Designing a minibinder for a Eubacteriales nucleotidyltransferase domain protein

The target is a nucleotidyltransferase domain protein from Eubacteriales, with this sequence: MKRLDLFGSFATGTSTPTSDIDFVVYGCNNLIKLETDLEQIETLRKIDIFDYDSIHNEFLREDIHKYGKQIY

The starting binder has this sequence: SNPLIAIYKVILEADMRDYKLLKKLVEKNFNSKDKKIQKVVGKSIIARKAFDDLMNKIKKKGLSFEDEEVLKAIIKAGSKDSKLLVEILALN

The two are predicted to dock like this:
Amino acid sequence: MKRLDLFGSFATGTSTPTSDIDFVVYGCNNLIKLETDLEQIETLRKIDIFDYDSIHNEFLREDIHKYGKQIY
Amino acid sequence: SNPLIAIYKVILEADMRDYKLLKKLVEKNFNSKDKKIQKVVGKSIIARKAFDDLMNKIKKKGLSFEDEEVLKAIIKAGSKDSKLLVEILALN
């Protein structure tokens, strides 16, 4: 993958103990492998992985651009 | 650097925040007479001690926080604290 951003409540500092952790990937050749590797982690939190090239929702793209934090 | 490591570090940061909050709630509720709260407080003390023992072992052995297996072990240990935090919040 070329880039990975954290977005949503964890990026804005509004997360709670039950909040999902939302990531967006740019230029990921094999998202299924990434998701499979993440299944090995034993966490109670839901980990959401979005492919930026598949996001067409204008408000979601704007949220990612405005509040997203690059972590890779 | 490995993108999985970046993801694991975010999960770990979330778990450490839950650990700190759980510690505060355990201290606040230590003398509660509510039996459901007493049970969660007791489990929380045990889980936090187990987590601290793991962190001390990692430090003593000089293991790296950039190591995937080290991060997975820490996250696994921390998930018990996150579960107990949800339980004690539901009782208040």

Nothing here is measured in a lab, and all structures and outcomes are computed predictions.

If R17K goes into the binder, is the predicted complex more or less stable? It is about equally stable. Arg17, on the binder's first helix, forms a hydrogen bond with Ser15 in a target loop, and lysine does the same. Both side chains are long, positively charged hydrogen bond donors, which probably makes them interchangeable here. The starting design stays the best design so far.

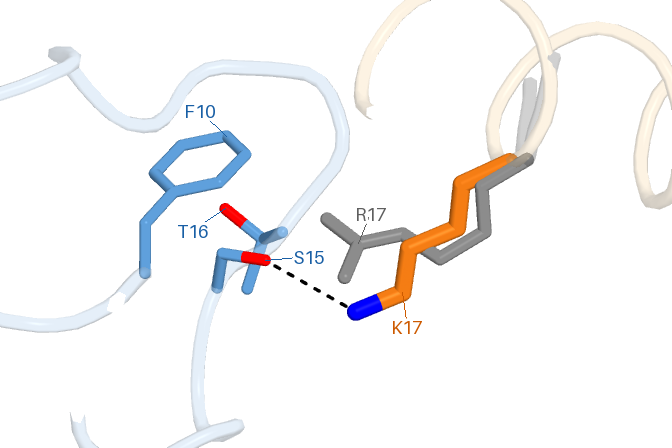
R17K near the target's Phe10, Ser15 and Thr16, with the old side chain in gray, the new one in orange and target residues in blue. Each close-up shows one of several predicted models, with close polar atoms joined by dashes; the text goes by what most predictions agree on, which may be fewer bonds.

Suppose P3W+V10I is introduced. Is binding predicted to drop? No, it stays level, and the mutant is not kept. On the first helix, Trp3 retains proline's contacts with the target's Met1 and Tyr72 and also reaches Leu34. Ile10 adds the target's Ile71 to the Leu6 and Phe23 that valine touches. Among other shifts, the binder's Leu4 trades the target's Asp37 and Leu38 for Ile41, so gains and losses may cancel.

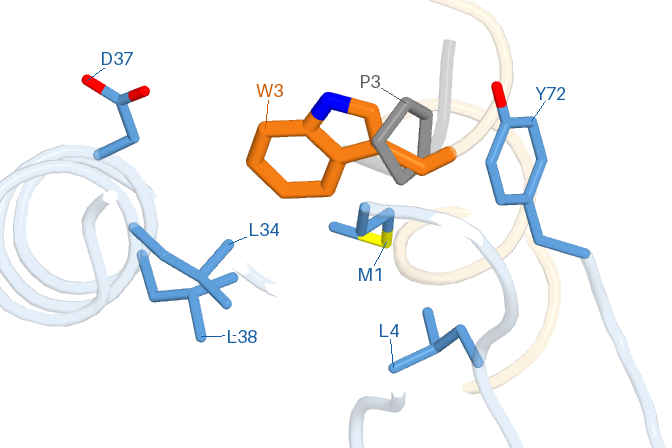
P3W among target residues including Met1, Leu34 and Tyr72.

Does V10I+S79A show higher predicted affinity than the best design so far? No, the two are comparable, and neither mutation is adopted. Ile10 again reaches the target's Ile71, apparently to little benefit. Position 79, on the binder's third helix, only grazes the target's Glu42, Thr43 and Leu44, whether it holds serine or alanine.

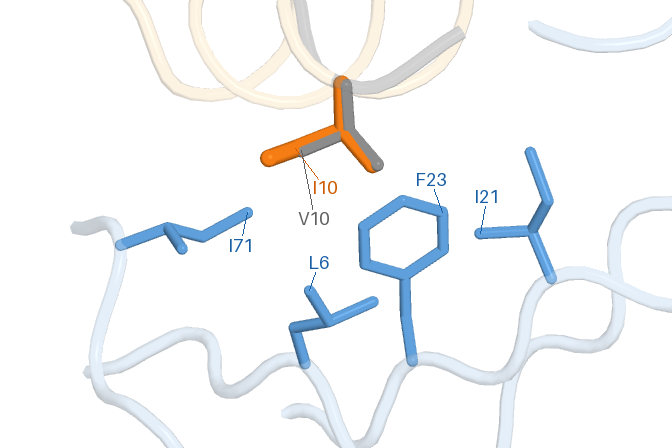
V10I beside the target's Leu6, Ile21, Phe23 and Ile71.

Would skipping I7Y+V10I mean missing a better binder? No, predicted binding declines. The binder's Ile7 sits against the target's hydrophobic Leu4, Phe23 and Leu38. Tyrosine gives up Leu4, reaches Ile47 and forms a hydrogen bond with the backbone of Leu38, while Ile10 extends to the target's Ile21 and Ile71. Since V10I appears in two neutral mutants, suspicion falls on Tyr7, whose large ring may fit poorly despite the added contacts.

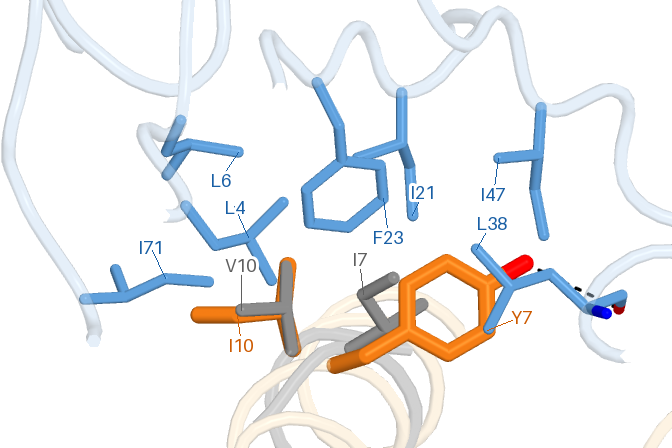
I7Y+V10I with target residues including Leu4, Phe23, Leu38, Ile47 and Ile71.

Does I7L+K83R reduce the binder's predicted affinity? Yes, it decreases. Leu7 touches the same target residues as isoleucine, and Arg83, on the third helix, lies against the target's Leu44 just as lysine does. Nearby, the binder's Leu4 loses the target's Asp37 and Leu38, while its Ile11 gains Thr43. Position 7 may be sensitive to side chain shape, but the effects of the two mutations cannot be separated.

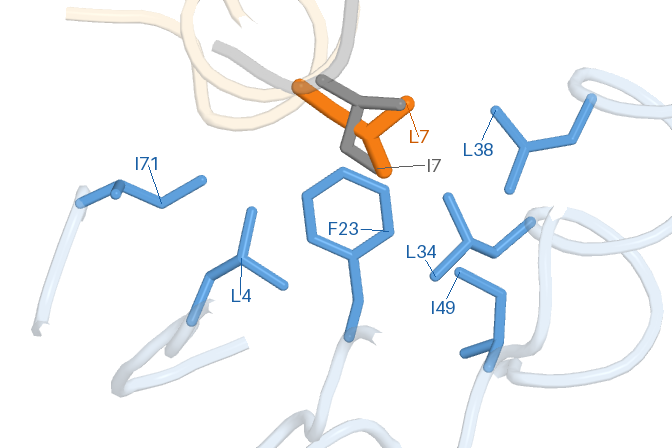
I7L facing target residues including Leu4, Phe23 and Leu38.

With P3F+R17V in the binder, is the modelled complex more or less stable? It is far less stable. The mutations replace the proline that touches the target's Met1 and Tyr72 and the arginine that bonds to Ser15. No reliable bound arrangement emerges, so the new contacts are unknown. Bulk at position 3 is a doubtful explanation, since the earlier mutant tolerates tryptophan there.

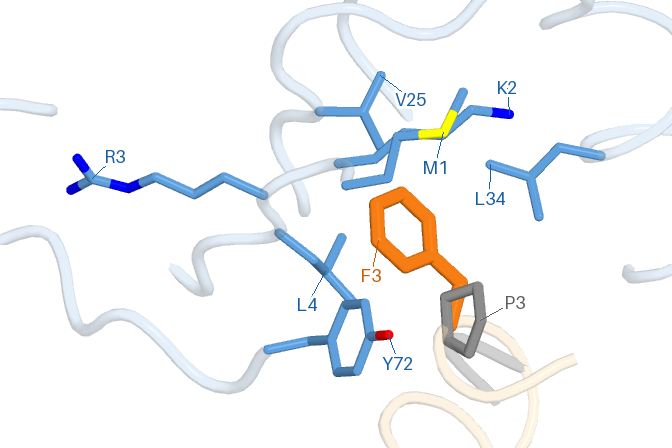
P3F with target residues including Met1, Leu34 and Tyr72.

Assume I74L is introduced. Is binding predicted to fall? No, it is predicted to rise, and this mutant becomes the best design so far. Position 74 lies on the third helix and has no lasting contact with the target as either residue, so the contacts do not explain the gain. Leucine generally suits helices better than isoleucine and may help the binder hold its shape.

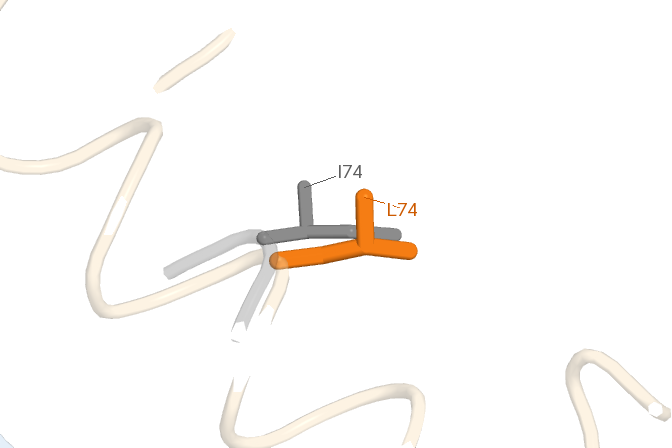
I74L, with no target residue close enough to be drawn.

Is the predicted affinity of V10L+R17F enhanced over the best design so far? No, it is diminished. Leu10 keeps valine's contacts with the target's Leu6 and Phe23. Phe17 cannot form arginine's hydrogen bond with the target's Ser15 and finds no stable partner, though it does remove a positive charge from near the target's Arg45. Either leucine's different shape or the exposed ring could be responsible.

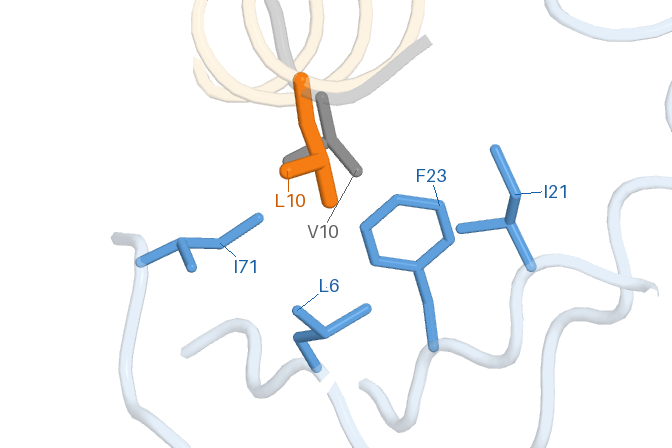
V10L beside the target's Leu6, Ile21, Phe23 and Ile71.

If we pass over R17K now that Leu74 is in place, do we miss a better binder? No, it is predicted to bind about the same and is again set aside. Lys17 keeps the hydrogen bond with the target's Ser15 and avoids arginine's close approach to the like-charged Arg45 of the target. That repulsion therefore seems to cost little.

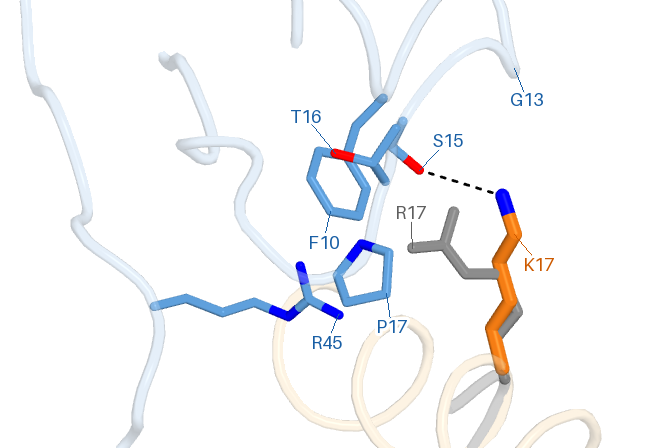
R17K with target residues including Ser15, Pro17 and Arg45.

Does F30K+K43E lower the predicted affinity? No, affinity seems to increase, and both mutations join the best design so far. Neither position 30, in a binder loop, nor position 43, on its second helix, touches the target consistently before or after. The binder's Arg17 no longer crowds the target's Arg45, but similar relief does nothing for R17K. The contacts leave the gain unexplained, though the binder's own fold may benefit from the new charges.

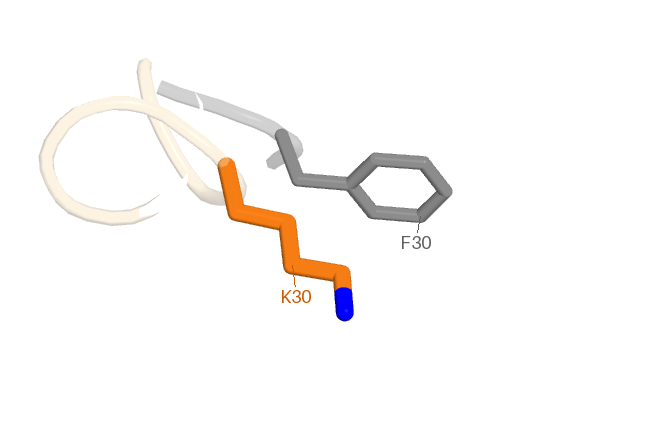
F30K, with no target residue near enough to be shown.

Would D34S+E68P make the predicted complex more or less stable? It is about equally stable, and the pair is not carried forward. Position 34, in a binder loop, and position 68, on the third helix, stay out of regular contact with the target. The binder's Leu4 slips from the target's Leu34, and its Ala14 loses a backbone hydrogen bond with the target's Arg45, which suggests that these contacts are dispensable.

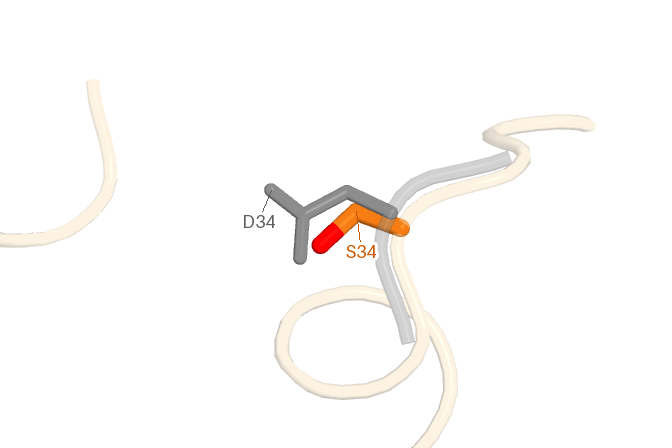
D34S, with no target residue within drawing range.

Suppose the binder receives R17Y+K76E. Is binding predicted to drop? Yes, sharply. Lys76, on the third helix, lies along the target's Glu42 and forms a salt bridge with it. Glutamate stays just as much in contact but puts two negative charges together. Tyr17 also loses the bond to the target's Ser15, and the binder's Ala14 comes away from the target's Arg45. The charge reversal is a plausible main cause, although it is not tested alone.

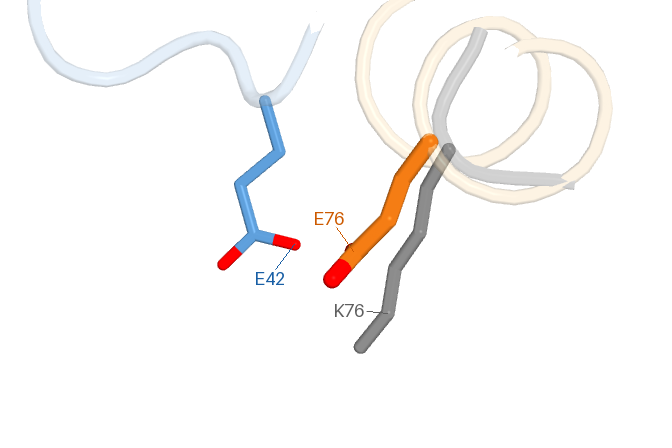
K76E next to the target's Glu42.

Does R17T+L89M have greater predicted affinity than the best design so far? No, it is comparable, so nothing is adopted. The short Thr17 does not reach the target's Ser15, and the binder's Asp15 loses its salt bridge with the target's Arg45. On the third helix, Met89 rests against the target's Pro17, which leucine only brushes in this comparison. That may compensate, or the lost bonds may simply matter little.

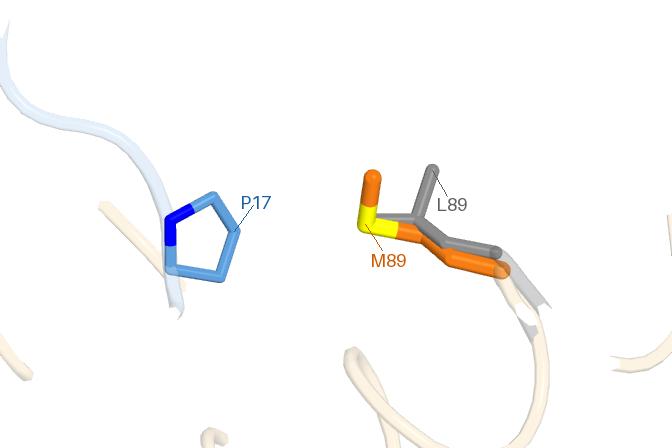
L89M beside the target's Pro17.

Would leaving out D15E+K60E mean missing a better binder? Yes, it is predicted to bind better and becomes the best design so far. On the first helix, Asp15 forms a salt bridge with the target's Arg45, whereas the longer Glu15 forms a hydrogen bond with Thr43. The binder's Ile11 now touches that threonine too. Position 60, on the second helix, has no sustained target contact either way. A better fit at Thr43 is a reasonable inference, but Glu60 could contribute indirectly.

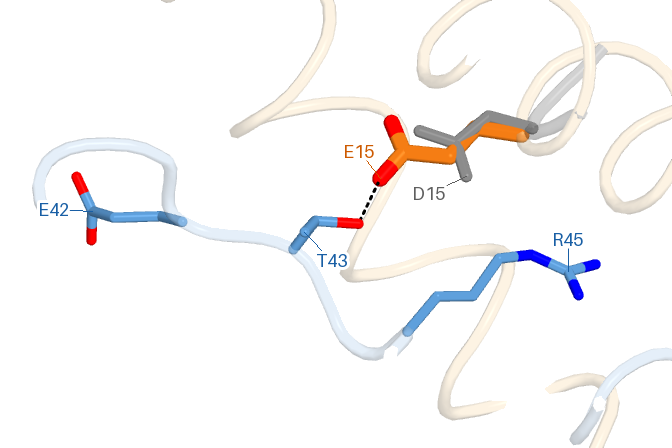
D15E near the target's Glu42, Thr43 and Arg45.

Does A6L+D18E weaken predicted binding? Yes, by a large margin. Both positions are on the first helix. Ala6 sits against the target's Ile71, while the bulkier leucine meets Tyr72 instead. Glu18 keeps aspartate's salt bridge with the target's Arg45 and also touches Pro17. Elsewhere, the binder's Ile11 and Ser82 lose the target's Thr43 and Leu44, respectively. One or both larger side chains may push the binder out of position.

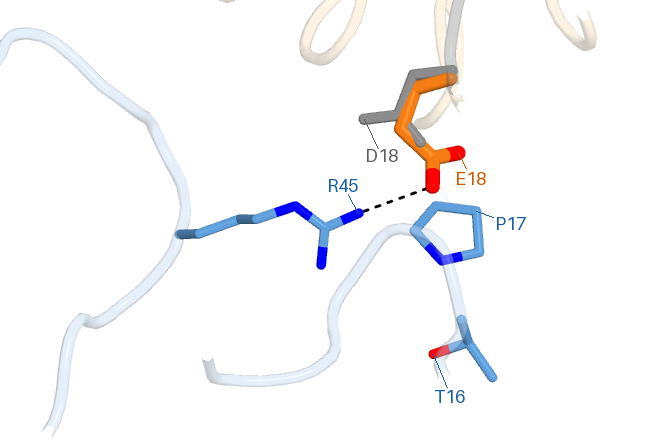
D18E with the target's Thr16, Pro17 and Arg45.

If A14P+L89M goes in, is the computed complex more or less stable? It is less stable. The binder's Pro14 touches the target's Phe10 and Arg45, as alanine does, and position 89 stays against the target's Pro17. Small gains along the third helix come with the loss of contact between the binder's Leu4 and the target's Leu38. Since L89M appears in an earlier neutral mutant, the likelier cause is proline, which tends to distort a helix when placed inside it.

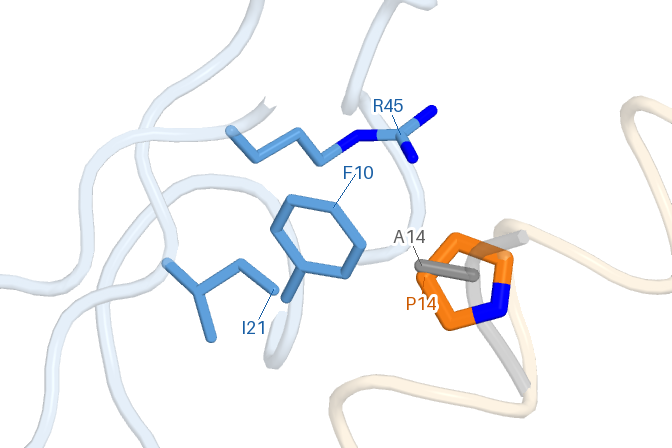
A14P beside the target's Phe10, Ile21 and Arg45.

The best design overall carries D15E+F30K+K43E+K60E+I74L and is predicted to bind far better than the starting design, with a confidently modelled interface. Its sequence is: SNPLIAIYKVILEAEMRDYKLLKKLVEKNKNSKDKKIQKVVGESIIARKAFDDLMNKIKEKGLSFEDEEVLKALIKAGSKDSKLLVEILALN

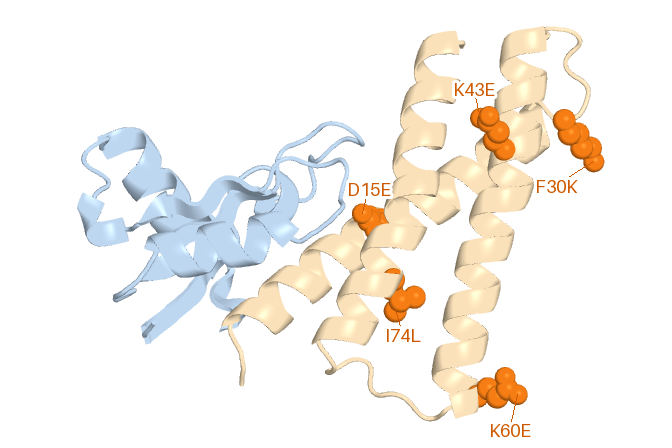
The whole final complex, with the target in pale blue, the binder in pale orange and the side chains that differ from the start as orange spheres.

For this target, the predictions favor a first helix with compact hydrophobic side chains. The binder's Ile7 meets the target's Leu4, Phe23 and Leu38, its valine or isoleucine at position 10 meets Leu6 and Phe23, and its Ile11 meets Thr43 and Ile47. Alanine suits positions 6 and 14, against the target's Ile71 and Phe10. The binder's Pro3, Leu4 and Tyr8 extend this surface, while on the third helix its Lys72 and Ile75 cover the target's Ile41, and its Leu85 and Leu89 cover Pro17.

Along the target's loop from Glu42 to Arg45, the predictions favor matching polar partners: binder Lys76 for Glu42, Glu15 for Thr43 and Asp18 for Arg45. Binder position 17 accepts arginine, lysine or threonine, and its bond to the target's Ser15 appears optional. They disfavor mutants with a negative charge at binder position 76, tyrosine or leucine at 7, leucine at 10, proline at 14, an aromatic residue or valine at 17, phenylalanine at 3, or larger residues at 6 and 18, though each warning comes from paired mutations. Every predicted gain includes a mutation with no lasting target contact, so the rest of the binder deserves attention too.